Mutating a minibinder against a DUF559 domain-containing protein

Target sequence: MVKSRVHRRKPFALNKPKRQTRKINKSSAFWQKLARTEPNNAEMTLYGIMCYLDLPYKYTGSGQFILMGCAPDFVHREKRKVVEMYGERWHDPSEEEARIKLFSMSDYQTLIVWQKELKPDNRKKLYKKLQEFELLV

Starting binder: DAEKEIRERAKAVKDPKIREEAVKFFVEKLKKYEKQANEAFLNVMSGAKPTKEKAEKLKKPLSAELSEMKALLLKKLADFIEKLNQ

Predicted structure:
């Protein structure tokens, strides 16, 4: 009873395309992807600091504003300025110059703020850095 | 309330297990946004000596950003439901 055609008759139910259940329920990667464009804690803190200093930035890290193919974290509402929030775990200091040069190709000035600069002990320096950037022509 | 809106919209998810996972994820995310806004406020206050006027000026834009994040979260839930029902 060995049928050469039997090997072709894989269980027909196996190939039914009417899968009702999605395979997205257990993957943390799926849920992480869904949430990845929102501000993190450091970005919210920097936004708060800029608001405290009356610096008129808008959060754009979710893609509300695209510059040179990137979504900068913050864009100035009135000037061609962006501010980027960098974490030391994710960025090397050498990337700072490259990012500044990239955005300057569209006549944007860029300031990089590092997560360690958000510490209260560094706050006075950060305020000065942000205020000097606001005055930069 | 954004949490009630999440639960109401999630009723459109047909698979009960996926529905509960989605509700849990989106509600937890909403609560995280509220915590983030509050922590940002406190962190700014700890590094400054603000007047009451400056503190109130900070609350308004943080509340507005929180509202925008909640609106975006609801849009993502709607997109998720639309894809599941395809």
């Amino acid at each position: 009873m060995v049928k050469s055609r039997v090997h072709r008759r894989k269980p027909f139910a196996l190939n039914k395309p009417k899968r009702q259940t999605r395979k997205i329920n257990k993957s943390s990667a799926f849920w992480q992807k869904l949430a990845r464009t929102e501000p993190n804690n450091a970005e919210m803190t920097l936004y708060g600091i800029m608001c405290y200093l009356d610096l008129p930035y808008k959060y754009t890290g979710s893609g509300q504003f695209i510059l040179m193919g990137c979504a900068p974290d913050f864009v100035h509402r009135e000037k061609r300025k962006v501010v980027e929030m960098y974490g030391e775990r994710w960025h090397d200091p050498s990337e700072e110059e490259a990012r500044i040069k990239l955005f300057s190709m569209s006549d944007y000035q860029t300031l990089i703020v590092w997560q360690k600069e958000l510490k209260p002990d560094n706050r006075k320096k950060l305020y000065k850095k942000l205020q000097e950037f606001e005055l930069l022509v | 309330d954004a949490e009630k809106e999440i639960r109401e919209r999630a009723k459109a998810v047909k698979d009960p297990k996926i529905r509960e996972e989605a509700v849990k994820f989106f509600v937890e995310k909403l609560k995280k946004y509220e915590k983030q806004a509050n922590e940002a406020f406190l962190n700014v206050m700890s590094g400054a000596k603000p007047t009451k006027e400056k503190a109130e000026k900070l609350k308004k834009p943080l509340s507005a950003e929180l509202s925008e994040m909640k609106a975006l979260l609801l849009k993502k839930l709607a997109d998720f439901i639309e894809k599941l029902n395809q």

All structures and binding outcomes here are computed predictions, not measurements.

1. Problem: Could N43M boost the binder's hold on the target? Solution: No, predicted binding falls. Asn43, in binder helix 2, hydrogen-bonds to target Arg123, and with methionine no reliable complex is modelled. Losing the polar amide that suits arginine is a plausible cause.

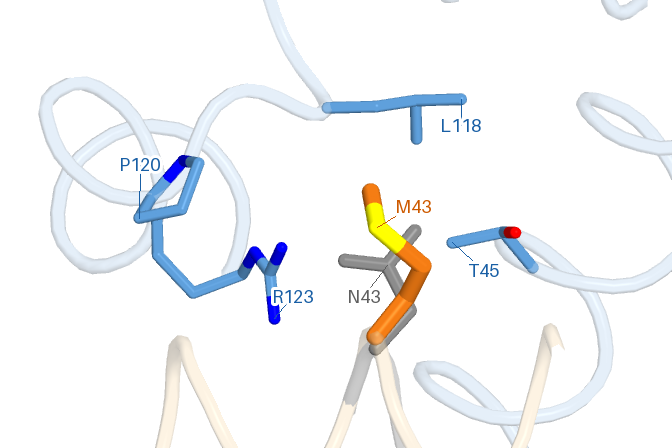
N43M near target Thr45 and Arg123, with the old side chain gray, the new one orange and target residues blue. Each close-up shows one of several predicted models, with close polar atoms joined by dashes; the description keeps to bonds found in a majority of the models.

2. Problem: Does K17Y+V44H+K76F impair binding? Solution: Yes, predicted binding is impaired, and the placement becomes uncertain. Before mutation, binder Val44 in helix 2 nestles against target Gly48, Ile49 and Tyr52, binder Lys76 in helix 3 meets target Leu34, and binder Lys17 has no regular partner. Polar histidine may suit that nonpolar patch poorly, but any of the three mutations could contribute.

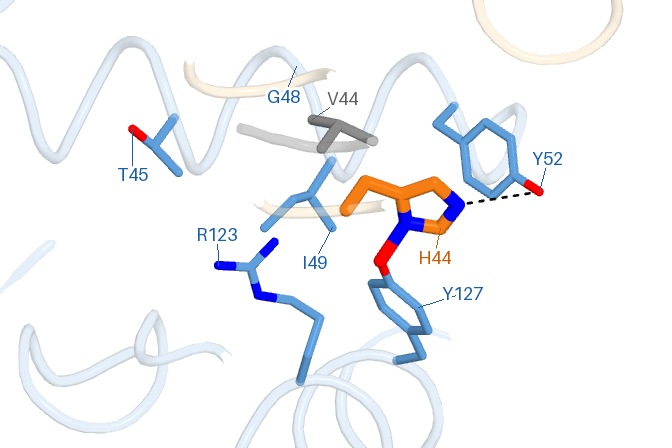
V44H beside target Gly48, Ile49 and Tyr52.

3. Problem: What happens to binding if P61K is introduced? Solution: Predicted binding increases. Binder Pro61 rests on target Cys51; lysine keeps that contact and adds a salt bridge to target Asp54. The charge pair probably helps, as may removing a proline from helix 3. P61K enters the working design.

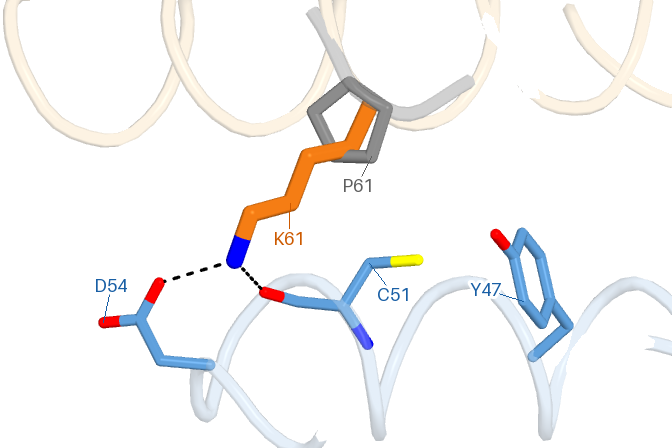
P61K with target Tyr47, Cys51 and Asp54.

4. Problem: Is the interaction likely to be reinforced by Y33M? Solution: Yes, the model favors it, and it is kept. Tyr33, in binder helix 2, hydrogen-bonds to target Thr37 and leans on Glu38. Methionine retains only the latter contact, so the contacts do not explain the gain.

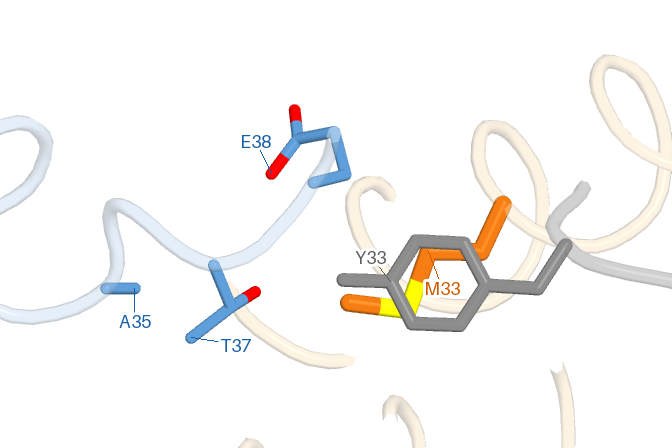
Y33M near target Thr37 and Glu38.

5. Problem: Would one expect K76A to bind less well than the working design? Solution: No, comparable binding is expected, and the mutation is dropped. Binder Lys76 lies across target Leu34 and Thr37, whereas alanine only grazes Phe30 and Leu34. The long side chain seems dispensable.

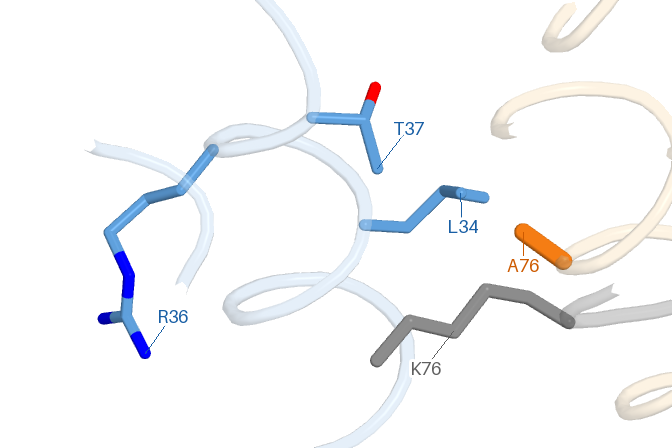
K76A near target Leu34 and Thr37.

6. Problem: Is E39S+F80W worth synthesizing, judging by predicted affinity? Solution: Probably not; predicted binding looks unchanged, so neither mutation is kept. In binder helix 2, Ser39 gives up glutamate's faint contact with target Asn41. In helix 3, Trp80 still meets target Phe30 and Trp31 but loses Leu34, so the larger ring covers no additional partner.

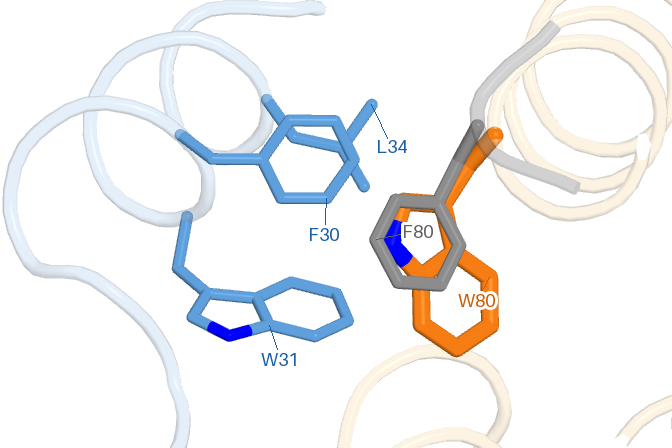
F80W with target Phe30, Trp31 and Leu34.

7. Problem: Could E21G+E28A strengthen binding? Solution: No, predicted binding stays level, and both are set aside. In binder helix 2, glycine removes Glu21's hydrogen bond and packing with target Trp31, while position 28 has no consistent partner either way. Neither glutamate appears essential.

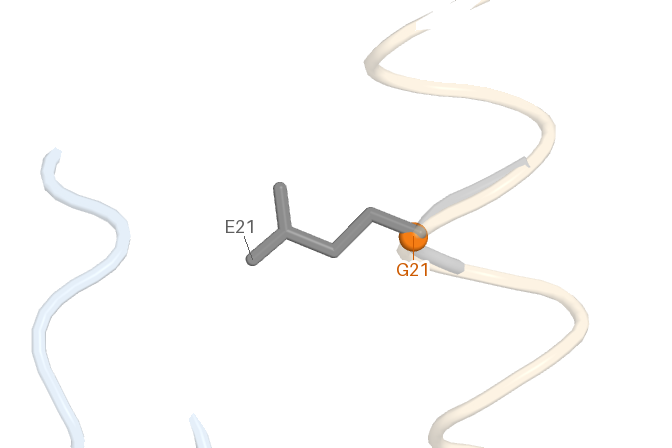
E21G, with the old binder laid onto the new pose and no target residue near enough to draw.

8. Problem: Does E28Y+V44L impair binding? Solution: Yes, predicted binding is severely impaired. Binder Leu44 touches target Gly48, Ile49 and Tyr52 just as valine does, and position 28 remains unengaged. Leucine branches farther from the backbone and may fit awkwardly, but the contacts show no cause, and E28Y cannot be excluded.

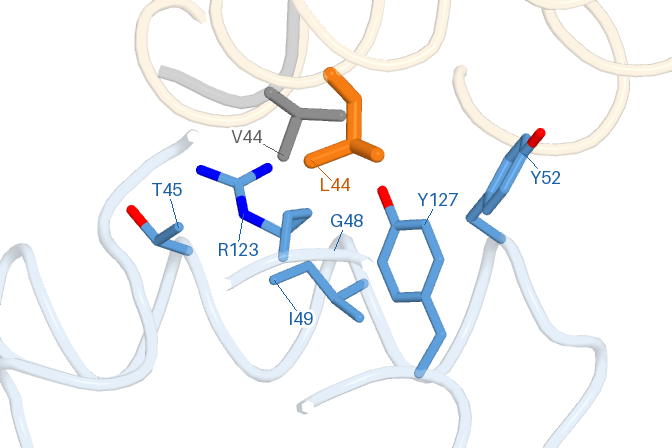
V44L beside target Gly48, Ile49 and Tyr52.

9. Problem: What happens to binding with V44I+F80Y? Solution: Predicted binding increases, and both are carried forward. Binder Ile44 keeps target Gly48, Ile49 and Tyr52 as partners, while Tyr80 keeps Phe30 but loses Trp31 and Leu34. Isoleucine branches like valine and has one more carbon, so it may fill the patch better, though the credit cannot be divided.

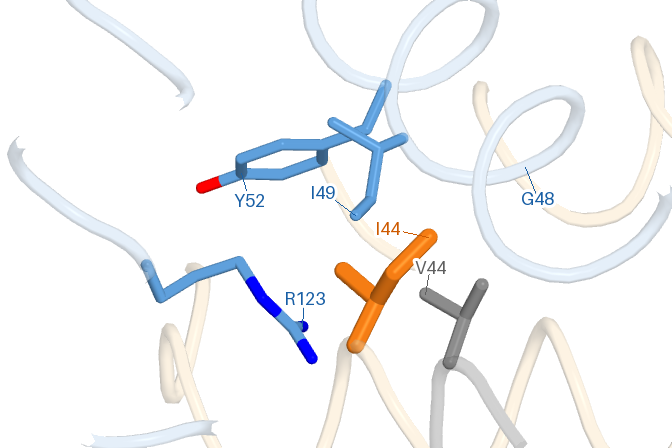
V44I beside target Gly48, Ile49 and Tyr52.

10. Problem: Is L72K likely to reinforce the interaction? Solution: No, it is predicted to undermine it badly. Leu72, in binder helix 3, sits against target Gln64, which lysine scarcely reaches. The binder shifts, and its Met33 loses target Thr37. Leucine's nonpolar bulk may help seat the helix.

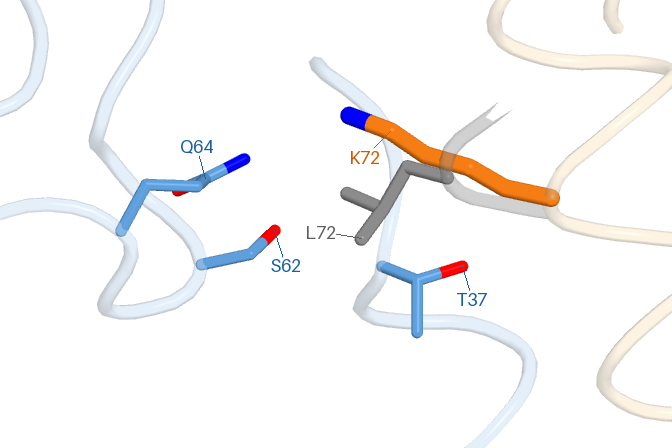
L72K near target Thr37, Ser62 and Gln64.

11. Problem: Would one expect K54L+L72Q to bind less well than the working design? Solution: Yes, much weaker binding is predicted. In helix 3, binder Leu54 still meets target Tyr52 and binder Gln72 still meets target Gln64, so the contacts offer no explanation. Both polar replacements at 72 accompany large losses, suggesting a nonpolar preference, although removing the charge at 54 may also matter.

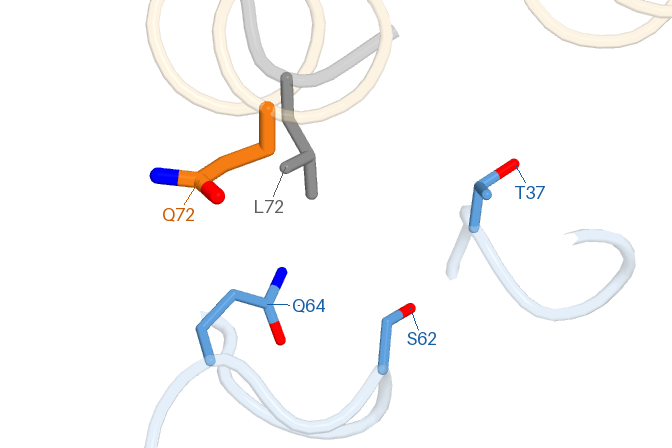
L72Q near target Thr37, Ser62 and Gln64.

12. Problem: Is L58R worth making, going by predicted affinity? Solution: No, it is predicted to bind far worse. Leu58, in binder helix 3, lies against target Cys51 and Tyr52, and arginine leaves no dependable binding arrangement. A long, charged side chain is probably hard to bury on this nonpolar surface.

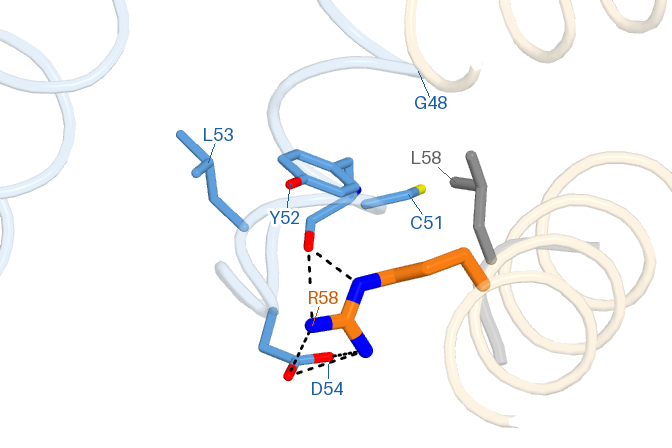
L58R among target Gly48, Cys51, Tyr52 and Asp54.

13. Problem: Could I18V+E65L boost binding? Solution: Yes, predicted binding rises, and both join the working design. Glu65, in binder helix 3, hydrogen-bonds to target Tyr47 and pairs with Arg77; leucine exchanges these bonds for packing against Met44, Tyr47 and Tyr59. Binder position 18 stays out of contact, so burying this hydrophobic patch is the likelier cause, though it is not tested alone.

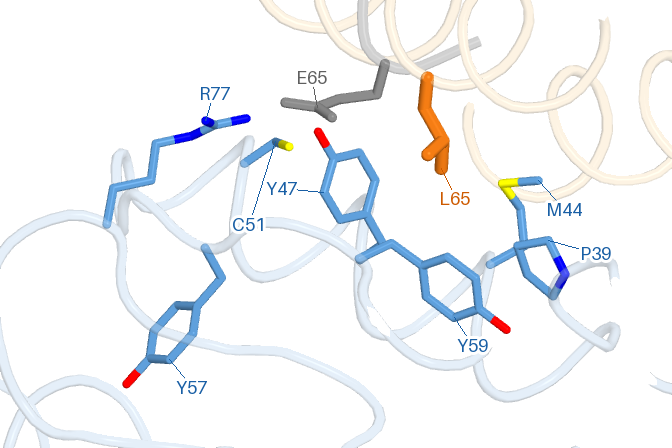
E65L with target Met44, Tyr47, Tyr59 and Arg77.

14. Problem: Does K29M impair binding? Solution: No, predicted binding is left intact, but the mutation is not adopted. Lys29, in binder helix 2, hydrogen-bonds to target Leu34's backbone and forms a salt bridge with Glu38. Methionine loses both bonds, keeps packing on Leu34 and Ala35 and adds packing on Glu38, apparently an even trade.

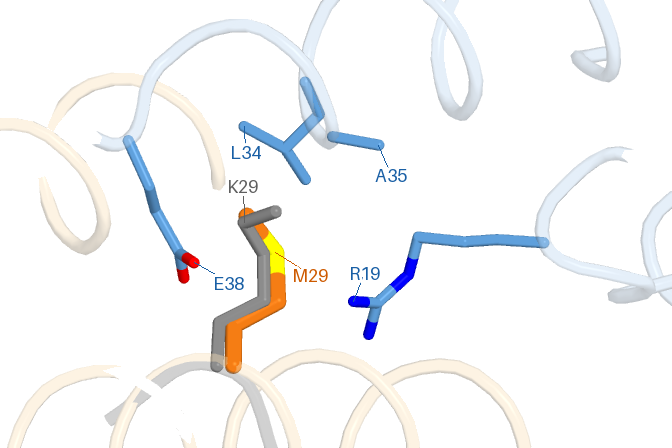
K29M near target Leu34, Ala35 and Glu38.

15. Problem: What happens to binding with M33F+I44V+Y80F? Solution: Predicted binding decreases. Binder Phe33 and Val44 keep their target partners, but Phe80 loses Trp31, which Tyr80 touches in the working design, and binder Ala37 loses target Met44. The mutant reverses the favorable pair from mutant 9 and restores a ring at 33; either could explain the decline.

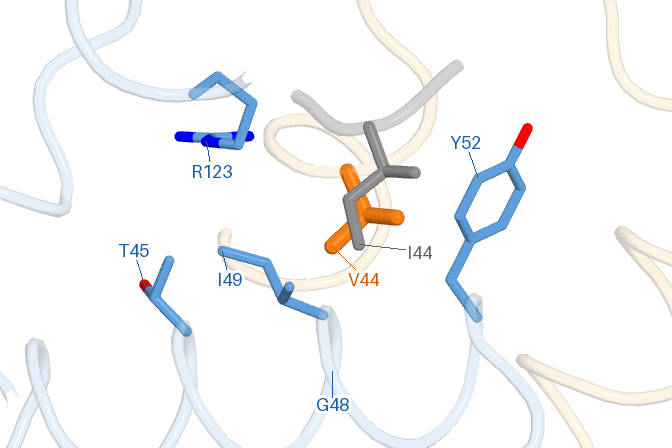
I44V beside target Gly48, Ile49 and Tyr52.

16. Problem: Is K17E likely to reinforce the interaction? Solution: No, predicted binding is left as is, and the working design stands. Neither lysine nor glutamate at this helix 2 position engages the target steadily, which probably explains why reversing the charge matters little.

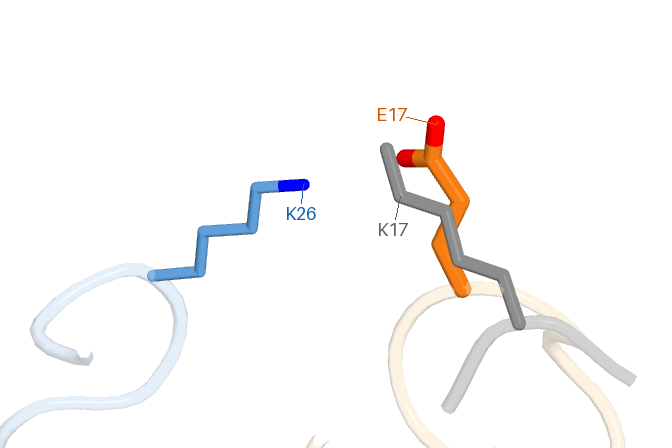
K17E near target Lys26.

17. Problem: Would one expect K61Y+L65P to bind less well? Solution: Yes, far weaker binding is predicted, with no trustworthy pose. The mutant replaces binder Lys61, which pairs with target Asp54, and binder Leu65, which covers target Met44, Tyr47 and Tyr59. Proline may also distort helix 3, but the two mutations' effects cannot be separated.

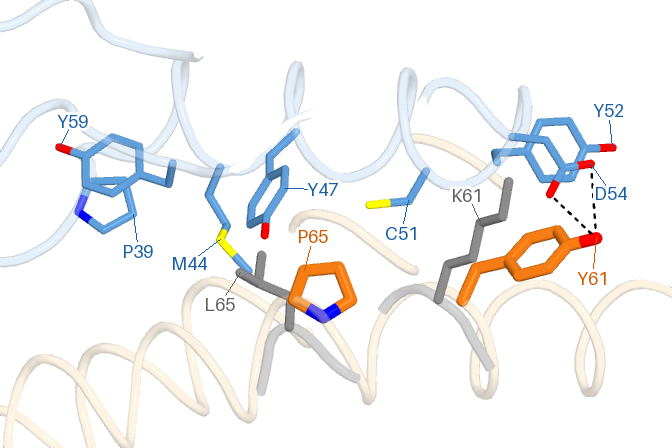
K61Y+L65P with target Met44, Tyr47, Cys51, Asp54 and Tyr59.

18. Problem: Is K17E+Q36I+K83L worth synthesizing, judging by predicted affinity? Solution: Yes, predicted binding improves, and all three are kept. In binder helix 2, Ile36 loses glutamine's hydrogen bond to target Asn41 but extends its packing from Asn41 and Met44 to Asn40, while binder Glu39 gains a hydrogen bond to Asn41. In helix 3, Leu83 newly brushes target Lys23. K17E alone is neutral and still makes no contact, so the other two mutations are the likelier contributors.

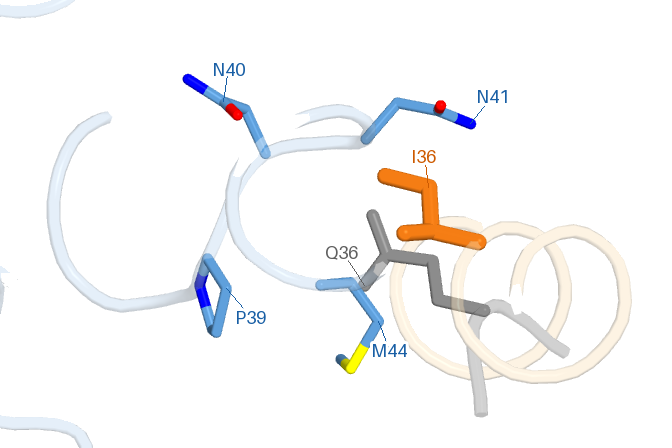
Q36I with target Asn40, Asn41 and Met44.

19. Problem: Could K76M boost binding? Solution: No, predicted binding stays level, and lysine remains. Binder Met76 adds target Phe30 and Lys33 to the existing Leu34 and Thr37 contacts. With alanine also neutral, this position seems tolerant: more contacts need not bring a predicted gain.

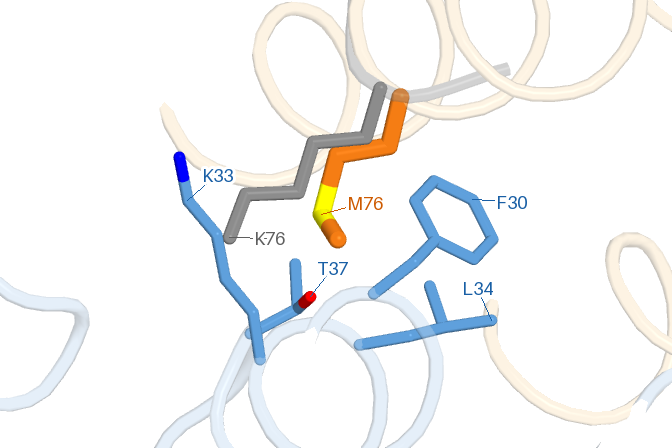
K76M with target Phe30, Lys33, Leu34 and Thr37.

The best design is mutant 18, carrying K17E+I18V+Y33M+Q36I+V44I+P61K+E65L+F80Y+K83L. It is predicted to bind far better than the starting binder, through a confidently modelled interface.

Final binder: DAEKEIRERAKAVKDPEVREEAVKFFVEKLKKMEKIANEAFLNIMSGAKPTKEKAEKLKKKLSALLSEMKALLLKKLADYIELLNQ

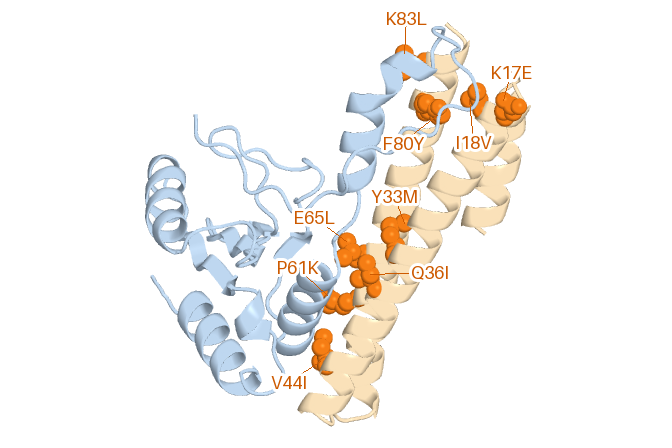
The final complex, with the target pale blue, the binder pale orange and side chains that differ from the start as orange spheres.

For this target, the predictions favor a largely nonpolar face on binder helices 2 and 3. Leu58 lies by target Gly48 and Leu72 by target Thr37, and charged replacements at either fare badly. The favored design also places Ile44 on target Gly48, Ile49 and Tyr52, Leu65 on Met44, Tyr47 and Tyr59, Ile36 on Asn40, Asn41 and Met44, and Tyr80 on Phe30 and Trp31, though these four are supported only in combination with other mutations. At binder position 33, beside target Glu38, methionine is preferred to tyrosine.

Polar residues are favored at selected places: binder Asn43 at target Arg123, and lysine at binder position 61, near target Cys51 and Asp54. Binder positions 17, 29 and 76 tolerate the changes tried. The predictions argue against methionine at 43 and charge at 58 or 72 and, less certainly, against histidine or leucine at 44, glutamine at 72 and proline at 65.